# A nanobody against a Lachnospiraceae DUF7352 protein

The surface this nanobody covers is made of an exposed strand, some nonpolar side chains beside it, and a loop carrying an aspartate and a tryptophan. It belongs to a DUF7352 domain-containing protein from Lachnospiraceae. All structures here are computed, and each change in binding is a model's assessment of the interface rather than a measurement.

Target sequence: MLIYKEQLPEDTMDVRLLELPFSTVEAARKAVLKIDMQYGTPCMWYQADAEEQCLISGKKNSFLVMAIGTGHDWGHVLSRDGYIGTALLYDGALVLHYFLLEKPNTEKTETEKQETKQ

Starting nanobody: QVQLVEYGGGSVQAGGYLRLSCVASGSSIERYNMGWYRQAPGKERELVASIGKYDVTGYADSVKGRFTISRDNAKNTVYLQMNSLKPEDTAVYYCAARRPGRGAPTYWGQGTQVTVSS

Computed backbone of the complex, before any changes:
Amino acid sequence: MLIYKEQLPEDTMDVRLLELPFSTVEAARKAVLKIDMQYGTPCMWYQADAEEQCLISGKKNSFLVMAIGTGHDWGHVLSRDGYIGTALLYDGALVLHYFLLEKPNTEKTETEKQETKQ
Amino acid sequence: QVQLVEYGGGSVQAGGYLRLSCVASGSSIERYNMGWYRQAPGKERELVASIGKYDVTGYADSVKGRFTISRDNAKNTVYLQMNSLKPEDTAVYYCAARRPGRGAPTYWGQGTQVTVSS
Repeated sequence: MLIYKEQLPEDTMDVRLLELPFSTVEAARKAVLKIDMQYGTPCMWYQADAEEQCLISGKKNSFLVMAIGTGHDWGHVLSRDGYIGTALLYDGALVLHYFLLEKPNTEKTETEKQETKQ
Repeated sequence: QVQLVEYGGGSVQAGGYLRLSCVASGSSIERYNMGWYRQAPGKERELVASIGKYDVTGYADSVKGRFTISRDNAKNTVYLQMNSLKPEDTAVYYCAARRPGRGAPTYWGQGTQVTVSS
């Protein structure tokens, strides 16, 4: 069981793709330990089993992390369930709230579902 | 330097539908968080729907499940499909473009009137 780190977006309304060793966005959210600043950079620390399920299988999945500034328009349409933490950038001059999201479905997922349905 | 032009407004009966288009020129819409806003008489302009990087979408609670935002990057166009229209949806609808990191849109269209009769 190891603790890993990912760098987060530094601009409001920005989105970053994360490859994480979790099968669902719910598992990824639950694994988040802290959102905080390290050397002026917003980071997410999370706990994953380095020796078991996702890492042994070699399976990582894509998730999205979105940054939303306080009082910015996009925030009223995001689910509270996706919230993972807040960072204060520039000694609090910019406050970003982070949401971990499922990557939107693609047409490839529907094709693979049809081909593997047994 | 980005021009946005809305199309598709008009009058419909309650329960009807309309599809708005926003055609952009001067820059690719992929660079922006695109949004639809509306302003009813006597009210402040409000965000209705947004679409950003990786096709992350957001909706105001009042339209969720009835409106769908989408885009066609090849045509440099953003759409708003409005179903199950209500008299409360009567407003001028604006297309807007926002760069990530900005608290407000940089570019606005001229608006198109949507009127929903009882």

Numbering runs sequentially along each chain, with no antibody scheme. Target residues are labelled as such, and all others are the nanobody's.

At the start, Tyr54 and Val56 of the CDR2 loop cover the patch around target Val15 and Leu64. Asn33 in CDR1 hydrogen-bonds to the backbone of target Met13, while Arg98 in CDR3 forms a salt bridge with target Asp73. Asn33, Leu47, Ser50 and Val56 surround target Trp74. Each round alters the running best, initially this design, and is compared with it.

## CDR2 and the patch around target Val15

Round 1 tries Tyr54→Glu, and predicted binding is greatly reduced. The tyrosine lies against target Val15, Leu17 and Leu64, whereas the glutamate variant cannot be placed reliably on the target. A carboxylate is costly to strip of water, and these nonpolar neighbors probably offer it little in return.

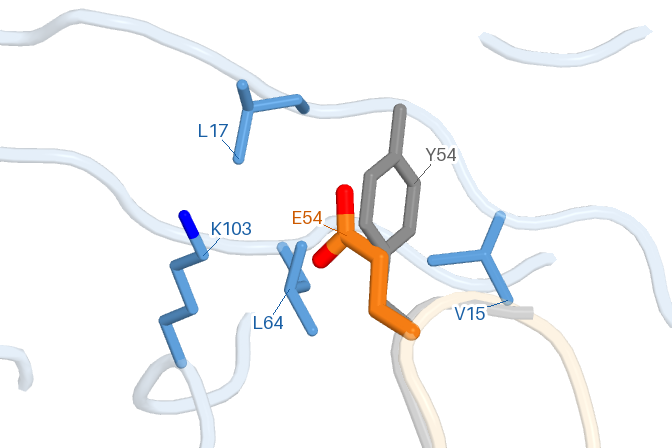
Tyr54→Glu laid onto the earlier pose near target Val15, Leu17, Leu64 and Lys103, with the old side chain gray, the new one orange and target residues blue. Throughout, dashed lines are the polar contacts of just the one model drawn; some don't hold up in repeat predictions, and the text doesn't count them.

In round 2, Tyr54→Asn is computed to be strongly unfavorable, again leaving the binding mode uncertain. Asparagine is neutral, so charge alone cannot explain both results. The likelier common cause is the loss of a broad ring covering the nonpolar patch.

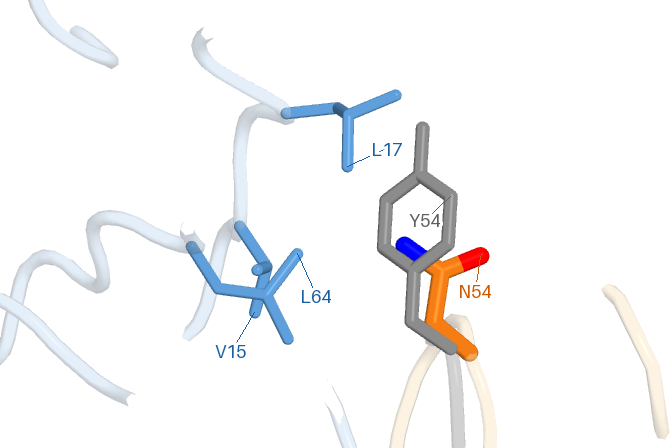
Tyr54→Asn laid onto the earlier pose beside target Val15, Leu17 and Leu64.

## Around target Met13 and Trp74

With Asn33→Gln in round 3, predicted binding is reduced. Glutamine touches target Met13 and Trp74 but loses asparagine's hydrogen bond to the Met13 backbone. An extra methylene probably carries the amide out of position, and a new salt bridge from Lys53 to target Asp14 does not make up the difference.

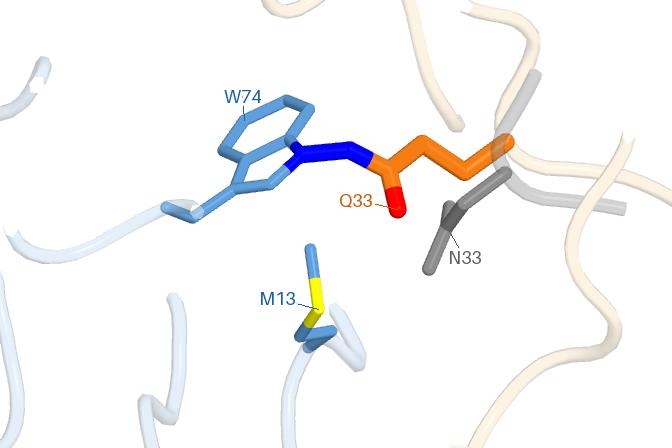
Asn33→Gln with target Met13 and Trp74.

Round 4 pairs Gly52→Asn + Tyr59→Leu in CDR2, and the result is computed to be highly unfavorable. The original residues only graze target Trp74 and Val77, respectively, and the variant has no dependable docking position. Such light contacts do not explain the loss, and either substitution could be responsible.

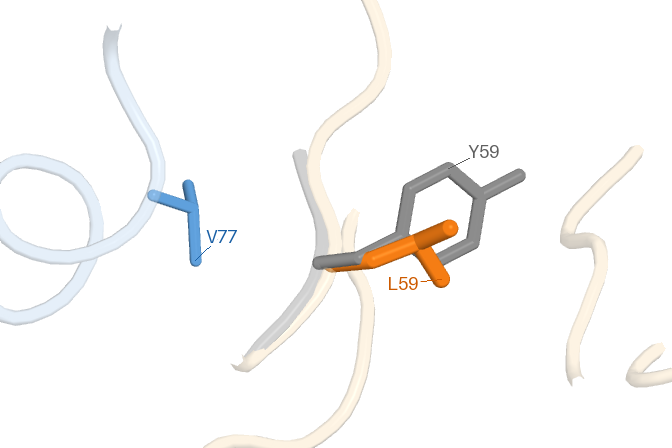
Tyr59→Leu laid onto the earlier pose near target Val77.

Pro100→Arg, in round 5, leaves predicted binding essentially unchanged. The CDR3 proline skims target Thr12 and Met13. Arginine instead rests against target Asp14 without forming a salt bridge, and Tyr54 gains contact with target Arg16. Added contact need not bring a benefit, and the starting design remains the running best.

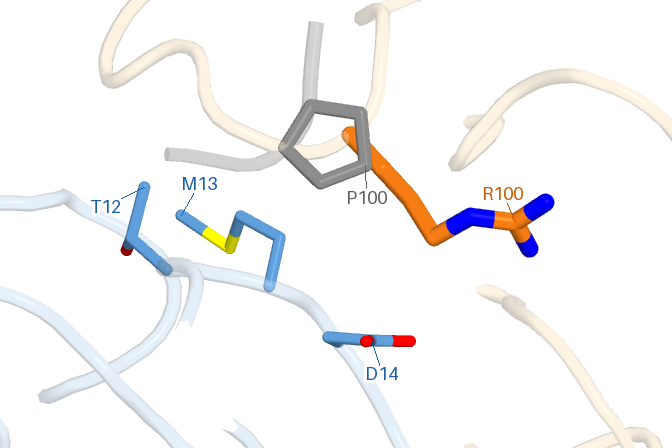
Pro100→Arg with target Thr12, Met13 and Asp14.

Round 6 combines Gly52→Tyr + Gly101→Thr, and predicted binding is improved. Where glycine had no side chain to offer, Tyr52 nestles among target Met13, Met66, Trp74 and Leu78, a largely nonpolar pocket suited to a ring. Thr101 gives up glycine's backbone hydrogen bond to target Thr12 and only brushes target Asp11.

The nanobody also shifts. Framework Tyr37 now lies against target Trp74 and hydrogen-bonds to it, and Lys53 pairs with target Asp14, while Leu47 leaves target Asp73 and Val56 leaves target Trp74. Filling the pocket is an appealing explanation, but this round cannot separate the substitutions. Both enter the running best.

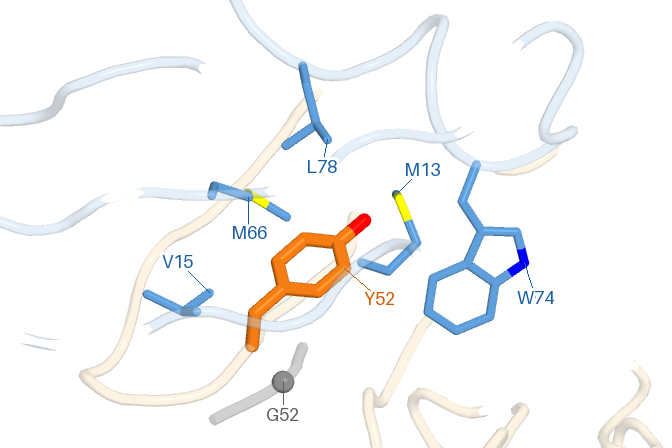
Gly52→Tyr with target Met13, Val15, Met66, Trp74 and Leu78.

## The flanks at target Val77 and Thr12

For round 7 the substitution is Tyr59→Gln, which is computed to be favorable. In the current pose, either residue makes a backbone-to-backbone hydrogen bond with target Val77, in a short helix. The contacts do not explain the gain, although a slimmer, flexible side chain may fit this edge more easily. Gln59 is carried forward.

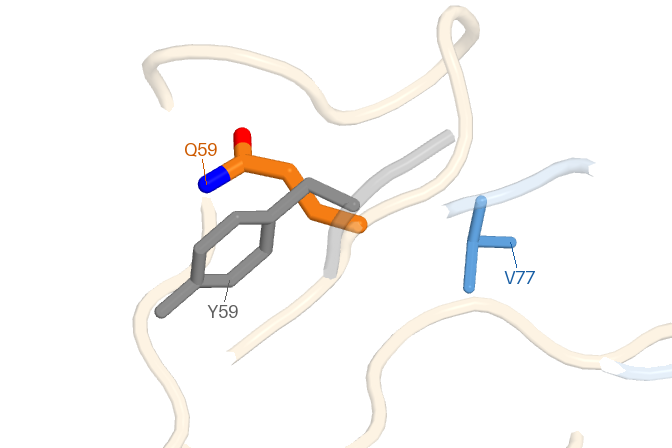
Tyr59→Gln beside target Val77.

Round 8 makes the reversion Thr101→Gly, and predicted binding is sharply reduced. Threonine's faint contacts with target Asp11 and Thr12 give way to the original backbone bond with target Thr12, and Arg98 reaches target Met13. However, the pose moves, and both Asn33 and Tyr37 lose their hold on target Trp74. In this setting, threonine may help by steering the loop and thus the whole nanobody. It stays in the running best.

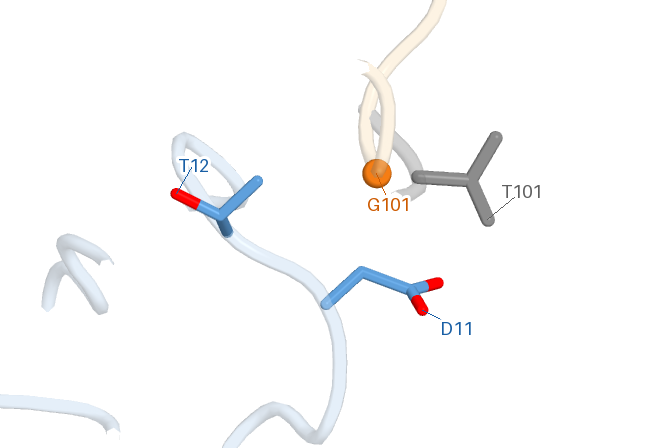
Thr101→Gly with target Asp11 and Thr12.

## The CDR2 pocket and its surroundings

Tyr52→Trp, tested in round 9, is computed to be very unfavorable. Tryptophan keeps the tyrosine's neighbors and also reaches target Val15 and Ile68. Elsewhere, Asn33 and Arg98 settle against target Met13 and Tyr37 bonds to target Asp73, but the salt bridge from Lys53 to target Asp14 disappears. The bigger ring may be too bulky to sit here without disturbing the surrounding fit.

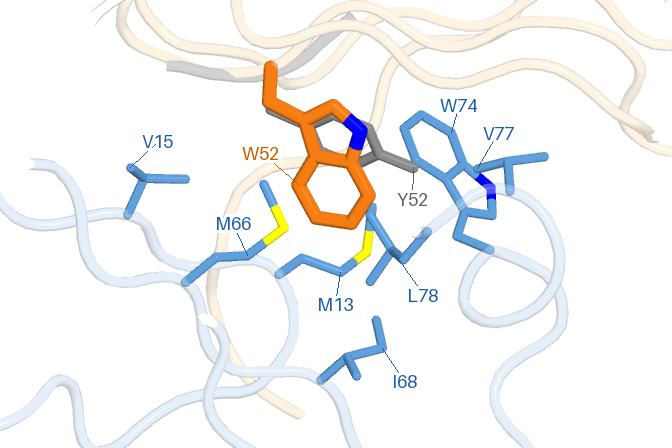
Tyr52→Trp among target Met13, Val15, Met66, Ile68, Trp74 and Leu78.

In round 10, Asn33→Asp + Met34→Ala + Tyr52→Phe + Gly58→Val leaves predicted binding greatly reduced, with no trustworthy placement. Aspartate lacks the amide donor that asparagine can offer the backbone of target Met13, and phenylalanine removes the pocket tyrosine's hydroxyl. Met34 and Gly58 had only marginal contacts, with target Trp74 and with target Val77 and Leu78, respectively. No single cause can be picked out.

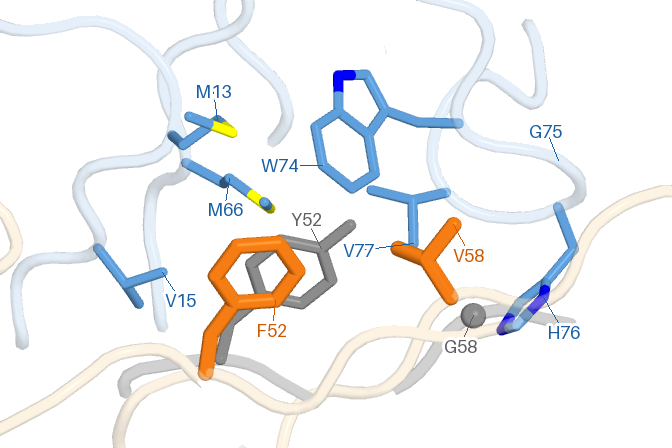
Tyr52→Phe + Gly58→Val near target Met13, Val15, Met66, Trp74 and Val77.

Round 11 applies Ser50→Thr + Tyr52→Leu + Lys53→Ser + Tyr54→Leu, a set computed to be strongly unfavorable. The leucines retain the tyrosines' neighbors, Thr50 adds contact with target Leu78, and the Thr57 backbone bonds to target Arg80. Ser53, however, cannot replace the lysine's salt bridge with target Asp14 and scarcely reaches target Val15. That loss, thinner coverage by the leucines, or both may be responsible.

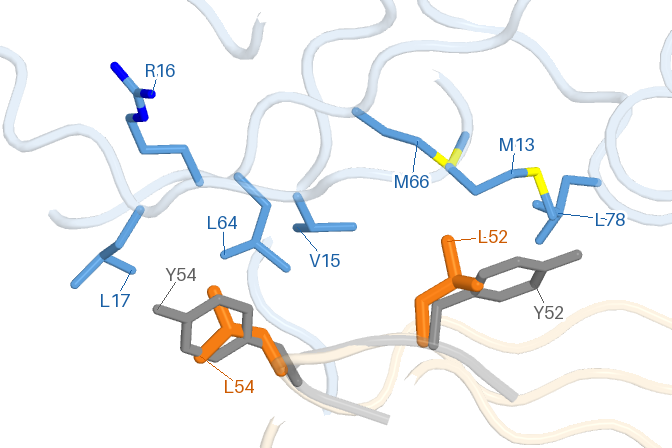
Tyr52→Leu + Tyr54→Leu with target Met13, Val15, Leu17, Leu64, Met66 and Leu78.

## CDR3 and the neighboring loops

With Val56→Pro + Arg98→Gly in round 12, predicted binding is heavily reduced and the model finds no convincing complex. In the running best, Val56 sits against target Val15 and Leu101. Arg98 hydrogen-bonds to target His72, pairs with target Asp73 and leans on target Trp74. Glycine can supply none of these side-chain interactions, and proline may distort CDR2, so both are plausible causes.

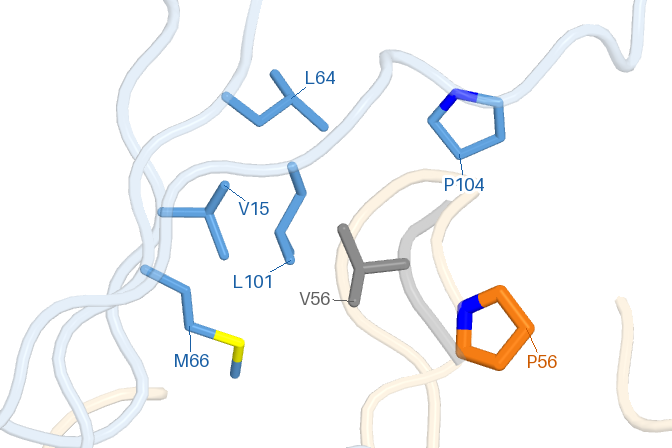
Val56→Pro laid onto the earlier pose near target Val15, Leu64, Met66 and Leu101.

Round 13 brings Asn33→Ile + Thr57→Phe + Pro100→Thr + Arg102→Tyr, computed to be highly unfavorable. Isoleucine's side chain cannot hydrogen-bond to target Met13. The other substitutions replace residues that touch target Leu78 (lightly), Asp14 and Leu94, in that order. With the variant's position unresolved, the missing bond is only one candidate explanation.

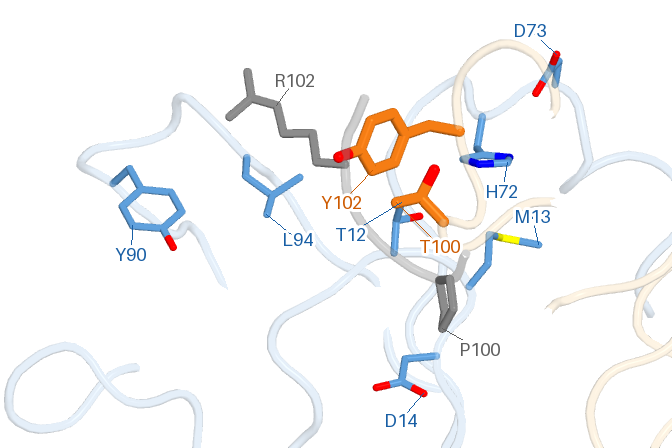
Arg102→Tyr + Pro100→Thr laid onto the earlier pose near target Thr12, Met13, Asp14, Tyr90 and Leu94.

Round 14 tests Met34→Ser + Thr57→Ile + Pro100→Leu + Thr101→Gly, and predicted binding is improved. Leu100 keeps proline's contact with target Asp14 and extends to target Asp11, perhaps covering more of this rim. Ser34, Ile57 and Gly101 merely brush target Trp74, Leu78 and Asp11, respectively, and Asn33 loses contact with target Trp74.

The same glycine was costly alone in round 8, so its effect appears to depend on the accompanying residues. Leucine might reshape CDR3 to accommodate it, but no variant isolates that effect. All four substitutions pass into the running best.

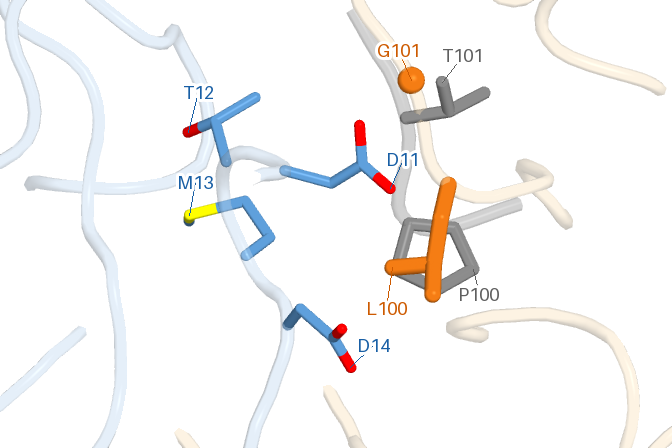
Pro100→Leu + Thr101→Gly with target Asp11, Thr12, Met13 and Asp14.

In round 15, Tyr52→Trp + Ala96→Leu + Arg98→Phe + Arg102→Met is computed to be very unfavorable and yields no reliable pose. The set repeats the tryptophan of round 9 and adds bulk at Ala96, which just reaches target Trp74. It also removes Arg98's salt bridge with target Asp73 and replaces Arg102, now lying against target Tyr90 and Leu94. Crowding and lost charge pairing could both contribute.

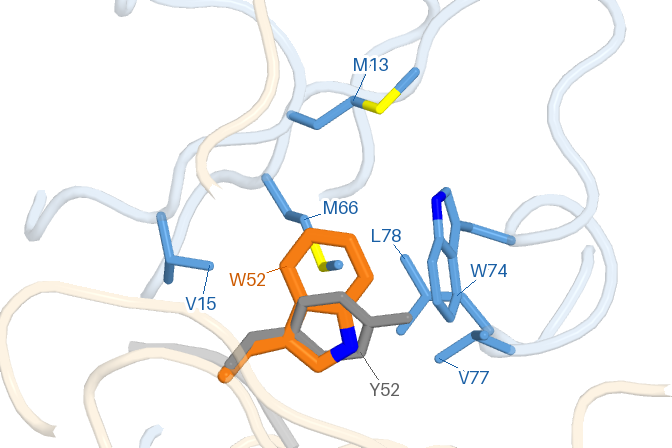
Tyr52→Trp with target Met13, Val15, Met66, Trp74, Val77 and Leu78.

For Asn33→Thr + Tyr54→Met + Arg98→Val + Arg102→Trp in round 16, predicted binding is greatly reduced. The substitutions replace the amide bonded to target Met13, the ring over target Val15 and Leu17, the charge paired with target Asp73, and the arginine beside target Tyr90. The variant's placement is too uncertain to show whether anything compensates, and the loss cannot be apportioned.

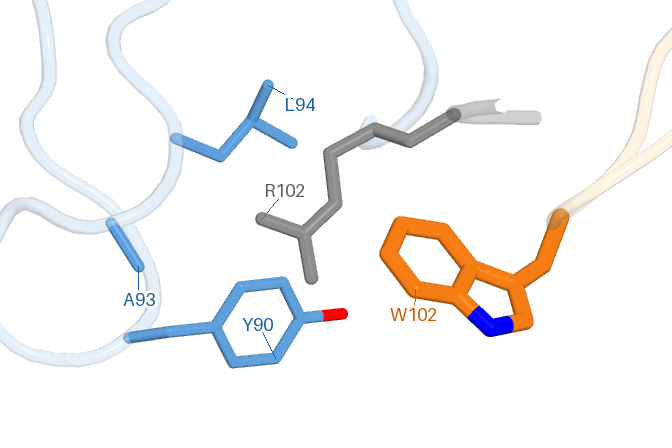
Arg102→Trp laid onto the earlier pose near target Tyr90, Ala93 and Leu94.

## The edge along target Val77 and Leu78

Round 17 makes the reversion Gln59→Tyr, which is computed to be strongly unfavorable. The backbone bond to target Val77 persists, but other contacts move. Tyr52 gains a bond to the backbone of target Trp74 and leaves target Leu78, while Arg98 lies against target His72 and loses its salt bridge with target Asp73. Consistent with round 7, glutamine seems to let the wider interface settle better.

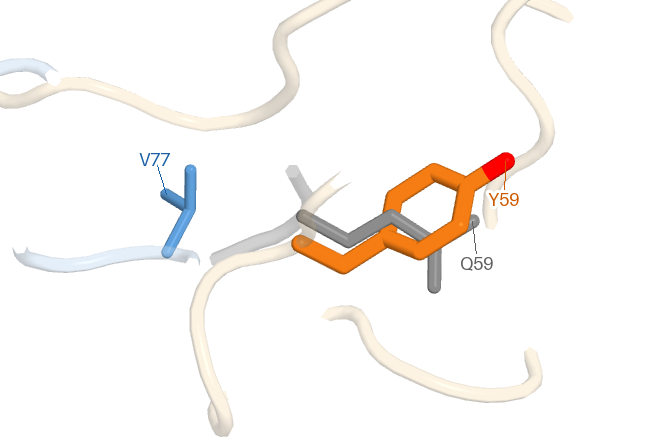
Gln59→Tyr beside target Val77.

With Ile57→Phe + Arg102→Met in round 18, predicted binding is markedly reduced. Isoleucine grazed target Leu78 and arginine rested on target Tyr90 and Leu94, but neither replacement keeps a consistent contact. Tyr37 also slips off target Trp74, and Arg98 loses its salt bridge. These peripheral positions may influence the center, although their separate effects are unknown.

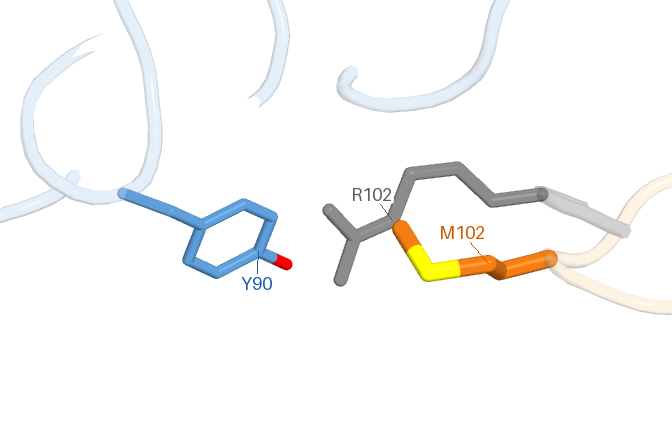
Arg102→Met near target Tyr90, with the old binder laid onto the new pose.

Round 19 introduces Gly35→Asp + Ser50→Asn + Gly58→Asp + Leu100→Glu, and the combination is computed to be highly unfavorable, with no credible docking arrangement. The small original residues at 35, 50 and 58 border target Trp74, Val77 and Leu78, where larger polar groups may be hard to bury. Glu100 would also bring negative charge toward target Asp11 and Asp14. Any of these could contribute.

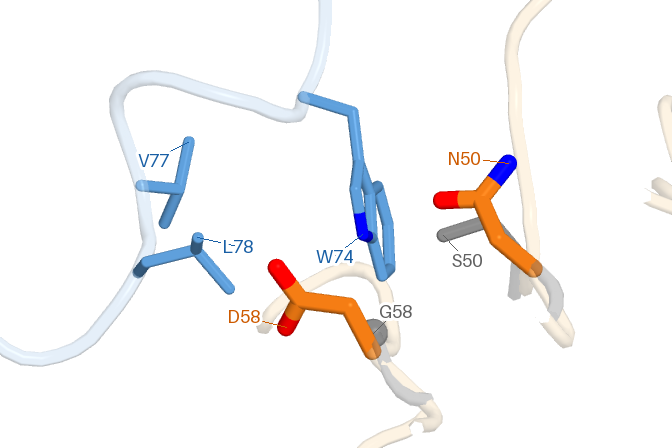
Gly58→Asp + Ser50→Asn with target Trp74, Val77 and Leu78.

## The whole interface

The overall best is the design from round 14. It differs from the start by Met34→Ser + Gly52→Tyr + Thr57→Ile + Tyr59→Gln + Pro100→Leu, with position 101 back to glycine. Its predicted binding is greatly improved over the start, and its interface is modelled with confidence.

Final nanobody: QVQLVEYGGGSVQAGGYLRLSCVASGSSIERYNSGWYRQAPGKERELVASIYKYDVIGQADSVKGRFTISRDNAKNTVYLQMNSLKPEDTAVYYCAARRLGRGAPTYWGQGTQVTVSS

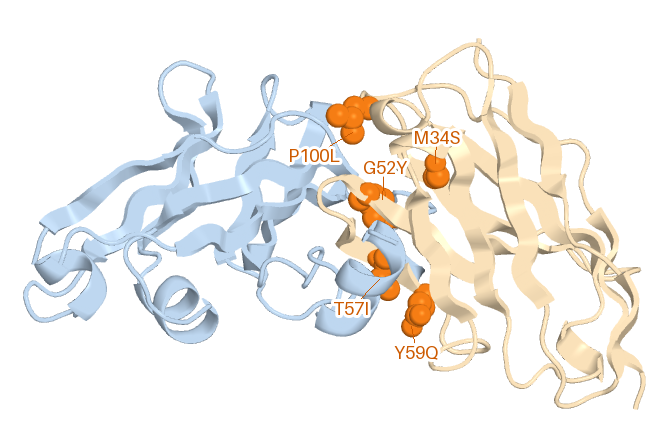
The final complex, with the target pale blue, the binder pale orange and side chains that differ from the start shown as orange spheres.

The predictions favor aromatic cover for the target's nonpolar surface: Tyr52 in the pocket of target Met13, Met66, Trp74 and Leu78, and Tyr54 across target Val15, Leu17 and Leu64, with Val56 alongside. Tyr37, Leu47 and a small Ser50 enclose target Trp74.

Around this core, they favor a short amide at 33 for the backbone of target Met13 and glutamine at 59 beside target Val77. The best design also has Lys53 and Arg98 paired with target Asp14 and Asp73, Leu100 along the rim, and Arg102 against target Tyr90 and Leu94. Those four were varied in their present form only in combinations, so their individual importance is less certain.

The clearest things to avoid are glutamate or asparagine at 54, tryptophan at 52, glutamine at 33 and tyrosine at 59, with glycine at 101 depending on its context. Overall, the predictions favor side chains that fit the nonpolar core while preserving the salt bridges and the contacts around target Trp74.